Reading the interface of a minibinder against Rv2859c

The starting design is a 66-residue minibinder that sets two helices and their connecting loop against Rv2859c, a putative bacterial glutamine amidotransferase. All structures here are modeled, so every effect on binding is a prediction, not a measurement.

Target sequence: MEEVRIQISGAQGRTARYEAAVRRAGGQPVVGFCPRPDLTCGGLLLCGGGDLAPAWYGAADRGSGPPDLDRDRSELALVRAYLSAGRPILGICRGLQVLNVALGGTLIQDLGDALRPFHQGERDLWHPICTAPGSLLHRLWGSRILINSAHHQAADRLGDGLRRTAWSEGGVTEAVEHSCLPVAAVQFHPERLDRTGEDTADGAPLFRWLTARAAG

Starting design: MRDLRLLTDAQIRRIQREIEAAVEETFAGPISSSKRITKARWDAHDALARLWDALQEVLEENAARR

Modelled complex:
């Protein structure tokens, strides 16, 4: 039985947890660093990473970190290719932000002193999020879940066809889903989540959603 | 809600849409420094979510019987 192939775009040396999550979900990871689209794969996984250049969303630099322009170009092109092919995309952390920008959205370049300390620190921070009733995340995890956080940027205006399906205190977007296409993204790190507490999300169902959609 | 069986599917969906809007707005404002207010916001969110789920169960039961 051949496992469905999932194209994974990430940073060299930082993809092991994403690969493991895809394998545990019954998929075959196809890892690349600034790869070209490989449409022999049934789906796309965008990993975490650094900040996108503000120019991609029409903004002046106001506190964004130094970009990796080659990665930006590659991942924006991957999103366009998989959207055109109608194939599933899962974005994680940076991957949510790339997906949002590819669809015409914008980013909050830095959460600021009021919010950033709840989302970024020396190690993953933990906080609850709300999920939108009837969304994929609501079906997978219920209305309230405790998640890990490691980011200082967030989605601002959402790209075409995206809706916010999870948020935290202060209105920070924690997940998006596309209204028509099998496309979802989360701002947290499900590849780092095990089932260790009743309130904590188990990340595995989201990867199973990806591989299931990629196989069909 | 006194008895969900007295509501039509259209009325149930209307209530669900109000809950969806309320849930989305629960945390739209600034983070509160008050633990009491933060707890109250989460209690309200959890109650709204439970009501939405209960109404969804009624809709699904109605659909299964059609």
């Amino acid at each position: 039985m051949e496992e469905v192939r999932i194209q994974i775009s990430g940073a060299q040396g930082r993809t092991a947890r994403y690969e493991a999550a895809v394998r545990r979900a019954g998929g075959q990871p196809v890892v690349g660093f600034c790869p070209r689209p490989d449409l022999t794969c049934g789906g796309l996984l965008l990993c975490g990473g650094g900040d996108l250049a503000p120019a991609w969303y029409g903004a002046a630099d106001r506190g964004s970190g130094p970009p990796d322009l080659d990665r930006d170009r590659s991942e924006l092109a991957l999103v366009r290719a998989y959207l055109s092919a109608g194939r599933p995309i899962l974005g994680i952390c940076r991957g949510l932000q790339v997906l949002n920008v590819a669809l015409g959205g914008t980013l909050i370049q830095d959460l600021g002193d009021a919010l950033r300390p709840f989302h970024q620190g020396e190690r993953d921070l933990w906080h609850p999020i709300c999920t939108a009733p009837g969304s994929l995340l609501h079906r997978l995890w219920g209305s309230r879940i405790l998640i890990n956080s490691a980011h200082h940027q967030a989605a601002d205006r959402l790209g075409d066809g995206l809706r916010r399906t999870a948020w935290s205190e202060g209105g920070v977007t924690e997940a998006v889903e596309h209204s028509c296409l099998p496309v979802a993204a989360v701002q947290f790190h499900p590849e780092r989540l095990d089932r260790t507490g009743e309130d904590t999300a188990d990340g595995a169902p989201l990867f199973r959603w990806l591989t299931a959609r990629a196989a069909g | 809600m006194r008895d969900l069986r007295l509501l039509t599917d259209a009325q149930i969906r209307r209530i669900q849409r109000e809950i969806e809007a309320a849930v989305e707005e629960t945390f739209a404002g600034p983070i509160s420094s008050s633990k009491r207010i933060t707890k109250a916001r989460w209690d309200a969110h959890d109650a709204l979510a439970r009501l939405w789920d209960a109404l969804q169960e009624v809709l699904e039961e109605n659909a299964a019987r059609r």

On the binder's first helix, E20 touches target P133, V23 and E24 lie against target W167, and F27 reaches target C130. In the loop, I31 meets target L115, F118 and E169. On the second helix, W42 and H45 also touch target C130, D46 forms a salt bridge with target R144, and W52 and D53 meet target H138. Throughout, residues numbered above 100 are the target's and the rest are the binder's. Each mutant is compared with its parent, the best design so far.

Is the S33->A mutant predicted to be the better binder?

Result: No, it is predicted to be comparable, and the parent stays. Neither serine nor alanine makes a lasting target contact from this loop position, so the hydroxyl seems dispensable.

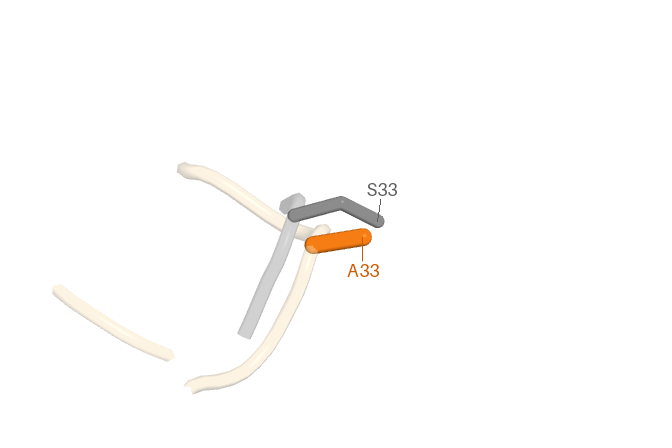
S33->A, with the old side chain gray and the new one orange; target residues, blue in the close-ups, are too distant to appear here. Here and below, any dashes link polar atoms that lie close in one sampled model; the text counts only contacts that most of the models share.

Is H45->Y likely to hurt the interaction with the target?

Result: No, it is predicted to help, and this mutant becomes the parent. Histidine touches target C130 and hydrogen-bonds to the S143 backbone. Tyrosine keeps these contacts, rests against S143 and adds a hydrogen bond to the T131 backbone. Its larger ring may fill the site better, outweighing the loss of a salt bridge between binder E24 and target R164.

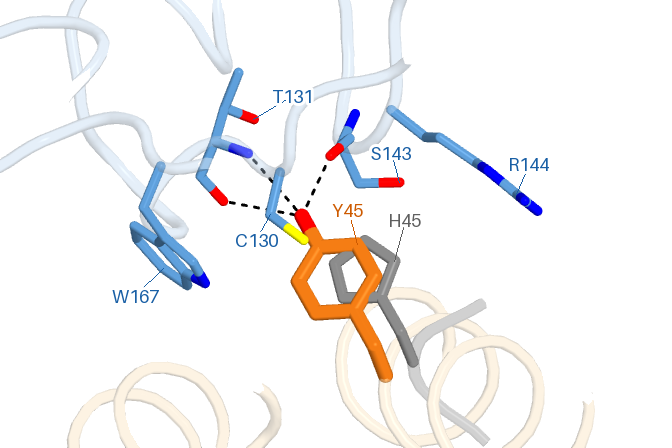
H45->Y beside target C130, T131, S143, R144 and W167.

Does F27->L favor or disfavor binding?

Result: It is predicted to disfavor binding, so F27 stays. Phenylalanine lies against target C130, W167 and E169, with a backbone hydrogen bond to G171. Leucine keeps only W167, and the binder's loop rearranges its contacts. A smaller, branched side chain probably cannot span the surface that the flat ring covers.

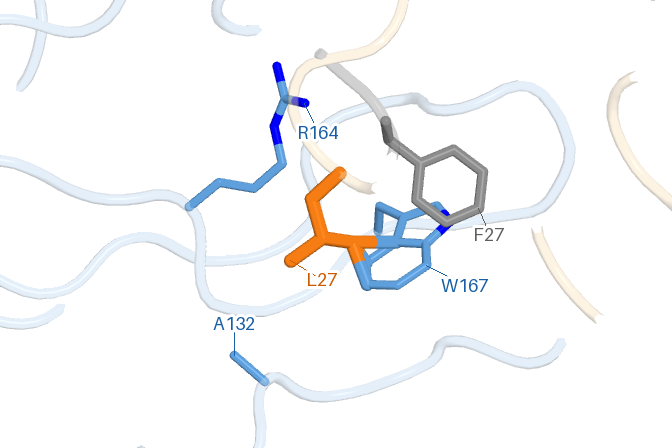
F27->L near target A132, R164 and W167, with the old binder laid onto the new pose.

Is the I31->P mutant a weaker or stronger partner for the target?

Result: Stronger, by prediction, and it becomes the parent. Position 31 leaves target L115, F118 and E169 for G171 and V172. Binder S32 gains a backbone hydrogen bond with G170, S33 meets A114 and T38 meets E169, while F27 loses its E169 contact and its bond to G171. Proline restricts the backbone and may encourage this new seating of the loop.

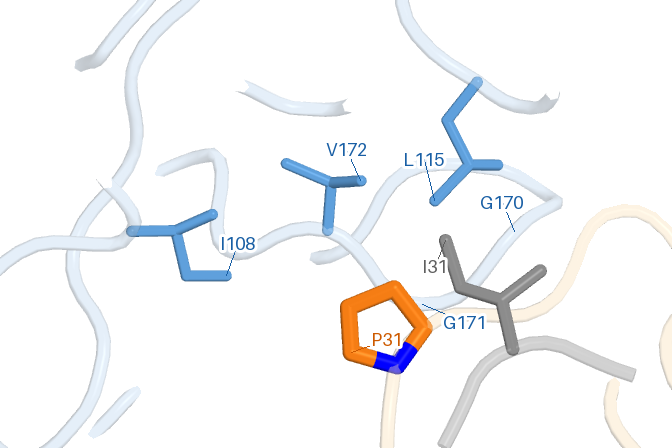
I31->P near target L115, G170, G171 and V172, with the old binder laid onto the new pose.

Would swapping in P31->I, S33->Y, W42->I and Y45->H be an upgrade for binding?

Result: No, the prediction is more of a wash, and the parent stays. Y33 reaches target L115, F118 and G170 and hydrogen-bonds to H119 and S168, while I31 trades G171 for L115. I42 keeps only E169 from tryptophan's broad footprint, and H45 lacks the bond to the S143 backbone. Gains and losses may cancel, but their separate effects cannot be read from this mutant.

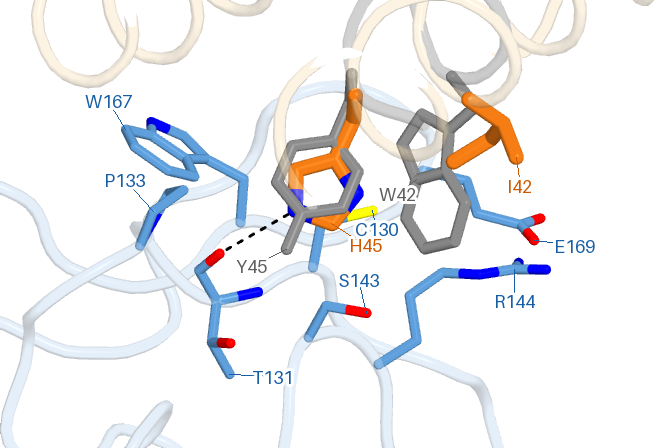
Y45->H and W42->I near target C130, T131, S143, R144 and E169.

Do R13->D, S33->A, T38->I and W42->I together make a weaker binder?

Result: Not weaker but stronger, the prediction says, and all four pass into the new parent. Position 13 has no stable target contact before or after, and A33 touches target A114 as serine does. I38 adds G170 to the existing E169 contact. I42 gives up P128, I129, C130, R144 and S168, but binder Y45 now reaches R144 and binder R41 hydrogen-bonds to the G170 backbone. Removing the bulky tryptophan may let its neighbors settle closer, though no single substitution can take the credit.

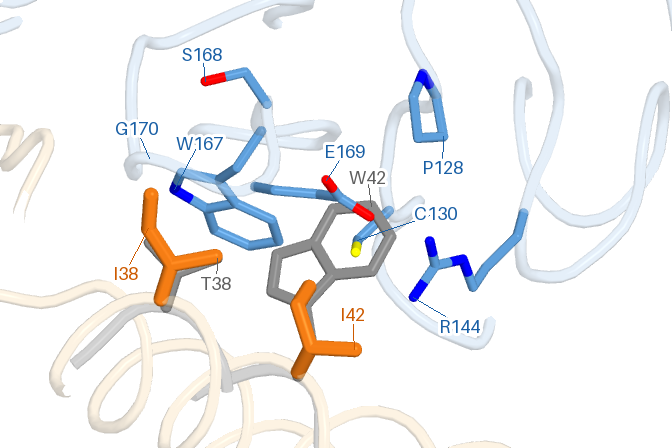
W42->I and T38->I near target P128, C130, R144, E169 and G170.

Is the Y45->F mutant predicted to bind better?

Result: No, about equally, so the parent keeps tyrosine. Phenylalanine still lies against target C130, T131, S143 and R144 but cannot hydrogen-bond to their backbone, and binder E20 slips off P133. This suggests that the ring's fit matters more than the hydroxyl.

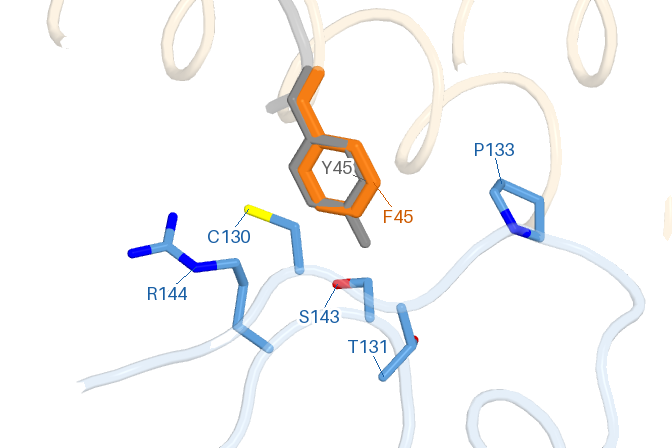
Y45->F beside target C130, T131, P133, S143 and R144.

Are I38->N, A40->I, I42->R and Y45->W likely to hurt the interaction?

Result: Yes, they are predicted to hurt it badly, and none is kept. N38 loses target E169 and G170, and position 40 remains out of contact. R42 brings a positive charge close to target R144, while W45 leaves S143 and R144 for W167 and loses tyrosine's hydrogen bonds. The whole binder shifts, perhaps through a mix of repulsion, lost packing and an oversized ring.

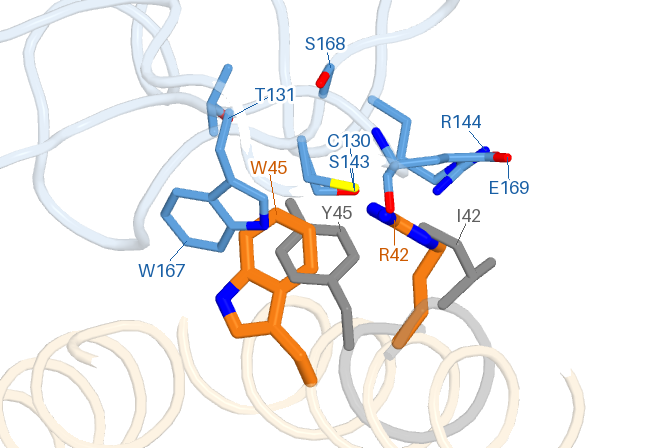
Y45->W and I42->R near target C130, S143, R144, W167 and E169.

Does the combination E20->R, F27->R, P31->A and D53->A favor or disfavor binding?

Result: It strongly disfavors predicted binding, and the parent stands. The binder adopts a different placement, with R20 bonding to the backbone of target P117 and R27 lying against W126. A31 holds no contact, and A53 only grazes A114 in place of the hydrogen bond to H138. Putting a charge where F27 covers C130 and W167 is a plausible cause, but several anchors change at once.

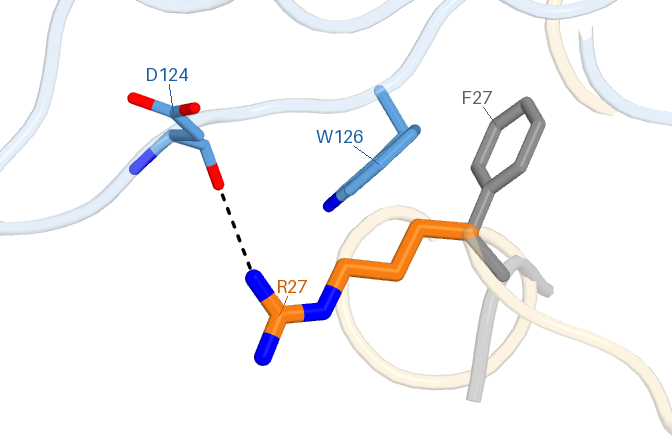
F27->R near target D124 and W126, with the old binder laid onto the new pose.

Is a mutant with I38->L, R41->N, I42->K and Y45->F a weaker or stronger partner?

Result: Much weaker, as modeled, so it is set aside. L38 keeps target G170 but loses E169, N41 drops the bond to the G170 backbone, and K42 places its positive charge against R144. F45 loses R144 and the backbone hydrogen bonds. Since Y45->F alone is tolerated, the other substitutions, or their combination with it, probably explain the drop.

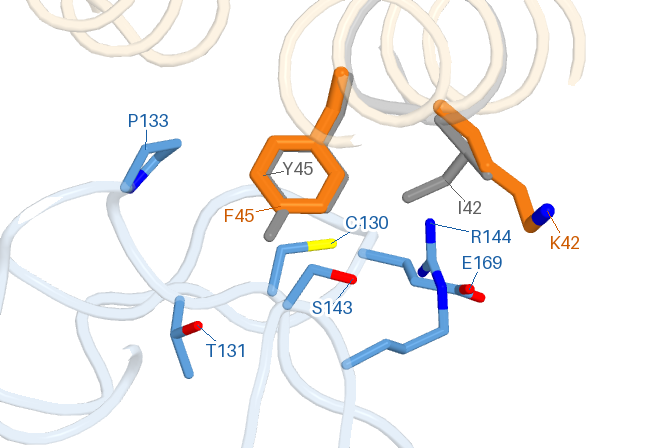
Y45->F and I42->K near target C130, T131, S143, R144 and E169.

Suppose E24->R is swapped in. Is that an upgrade?

Result: No, predicted binding is about level, and E24 stays. Arginine lies along target W167, which glutamate only brushes, yet the added contact brings no evident benefit.

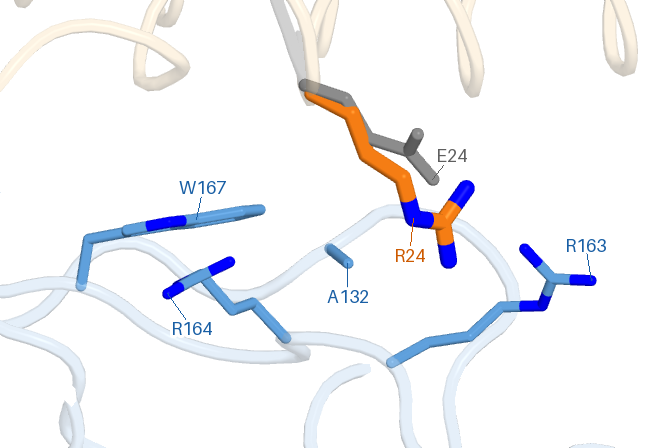
E24->R near target A132, R163, R164 and W167.

Do E20->N, E24->L, P31->A and S32->G weaken the binder?

Result: Yes, it is predicted to be far weaker, and the parent is unchanged. L24 gains packing against target W167, but N20 scarcely reaches P133, and A31 loses V172 and only skims G171. G32 keeps its backbone bond to G170, yet binder A33 leaves A114, I38 leaves G170, and R41 switches its bond from G170 to E169. Removing proline while adding glycine may loosen the loop, although neither change is isolated.

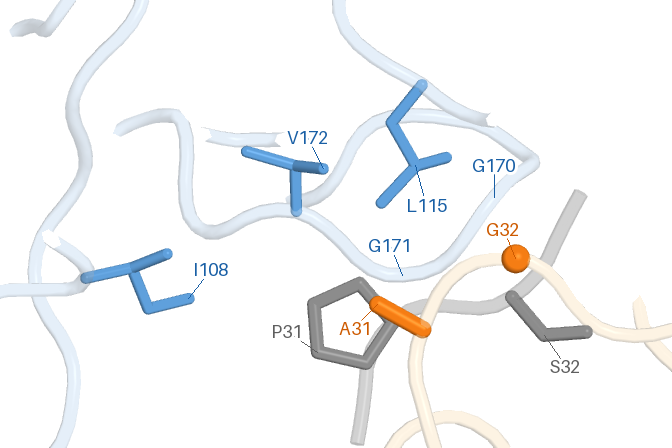
P31->A and S32->G near target L115, G170, G171 and V172.

Is a mutant carrying E20->I, A33->M, R41->D and Y45->E predicted to be the better binder?

Result: No, it is predicted to be far worse and is dropped. It has no reliable modeled placement, so new contacts cannot explain the outcome. Losing the Y45 ring and adding acidic groups near target E169 are possible causes.

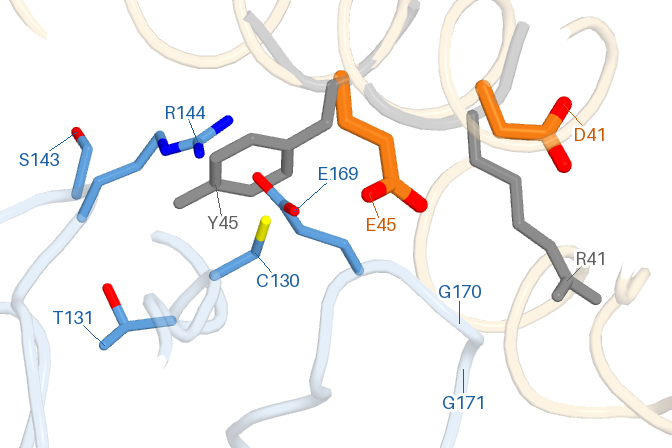
Y45->E and R41->D near target C130, S143, R144, E169 and G170, with the mutant laid onto the parent's pose.

Is P31->I likely to harm the interaction?

Result: No, it is expected to stay about the same, and proline remains. Isoleucine keeps target G171 and V172 and also touches L115. Proline's earlier advantage therefore seems to depend on the surrounding sequence, which has since changed.

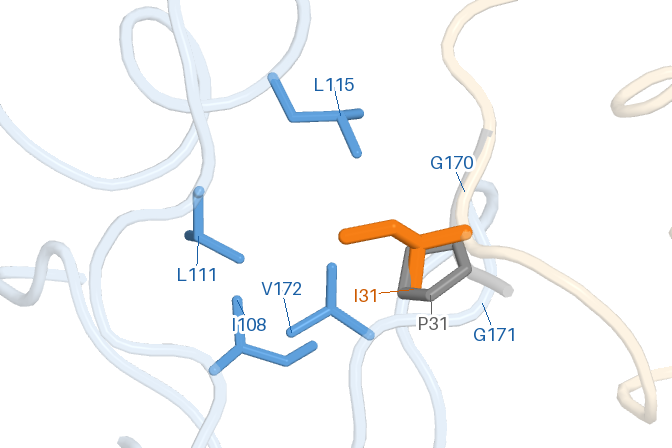
P31->I near target I108, L115, G171 and V172.

Does Y45->D favor or disfavor binding?

Result: It is predicted to disfavor binding heavily, so tyrosine stays. Aspartate touches only target C130, losing T131, S143, R144 and the backbone hydrogen bonds. Binder D46 also loses its salt bridge to R144. A short, charged side chain seems a poor replacement for the ring, even with an arginine nearby.

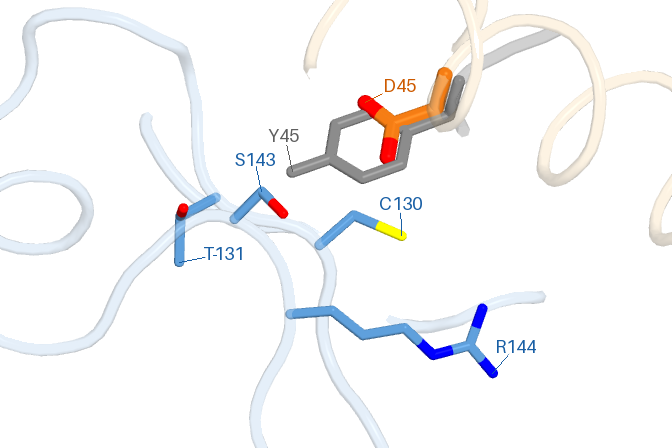
Y45->D beside target C130, T131, S143 and R144.

The best design overall carries R13->D, I31->P, S33->A, T38->I, W42->I and H45->Y. It is predicted to bind far better than the starting design, and its interface is modeled with confidence.

Final design: MRDLRLLTDAQIDRIQREIEAAVEETFAGPPSASKRIIKARIDAYDALARLWDALQEVLEENAARR

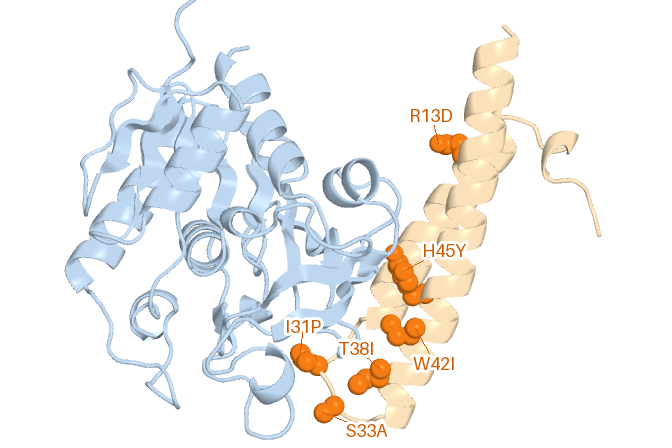
The final complex, with the target pale blue, the binder pale orange and the side chains that differ from the start as orange spheres.

For this target, the predictions favor aromatic rings at binder positions 27 and 45: phenylalanine across target C130 and W167, and tyrosine or phenylalanine against C130, T131, S143 and R144. They favor a loop seated along target G170 to V172, with proline or, in the final setting, isoleucine at 31 and a backbone hydrogen bond from 32. Isoleucines at 38 and 42 beside target E169, with R41 bonding to G170, are supported as a group. Binder D46 pairs with R144, and W52 and D53 meet H138, though none of these is tested alone. Position 24 accepts either charge, and 33 accepts serine or alanine.

The predictions disfavor leucine at 27 and especially aspartate at 45. On the less direct evidence of combined substitutions, they also argue against a positive charge at 42 beside target R144, arginine at 27, tryptophan or glutamate at 45, and a more flexible loop at 31 and 32.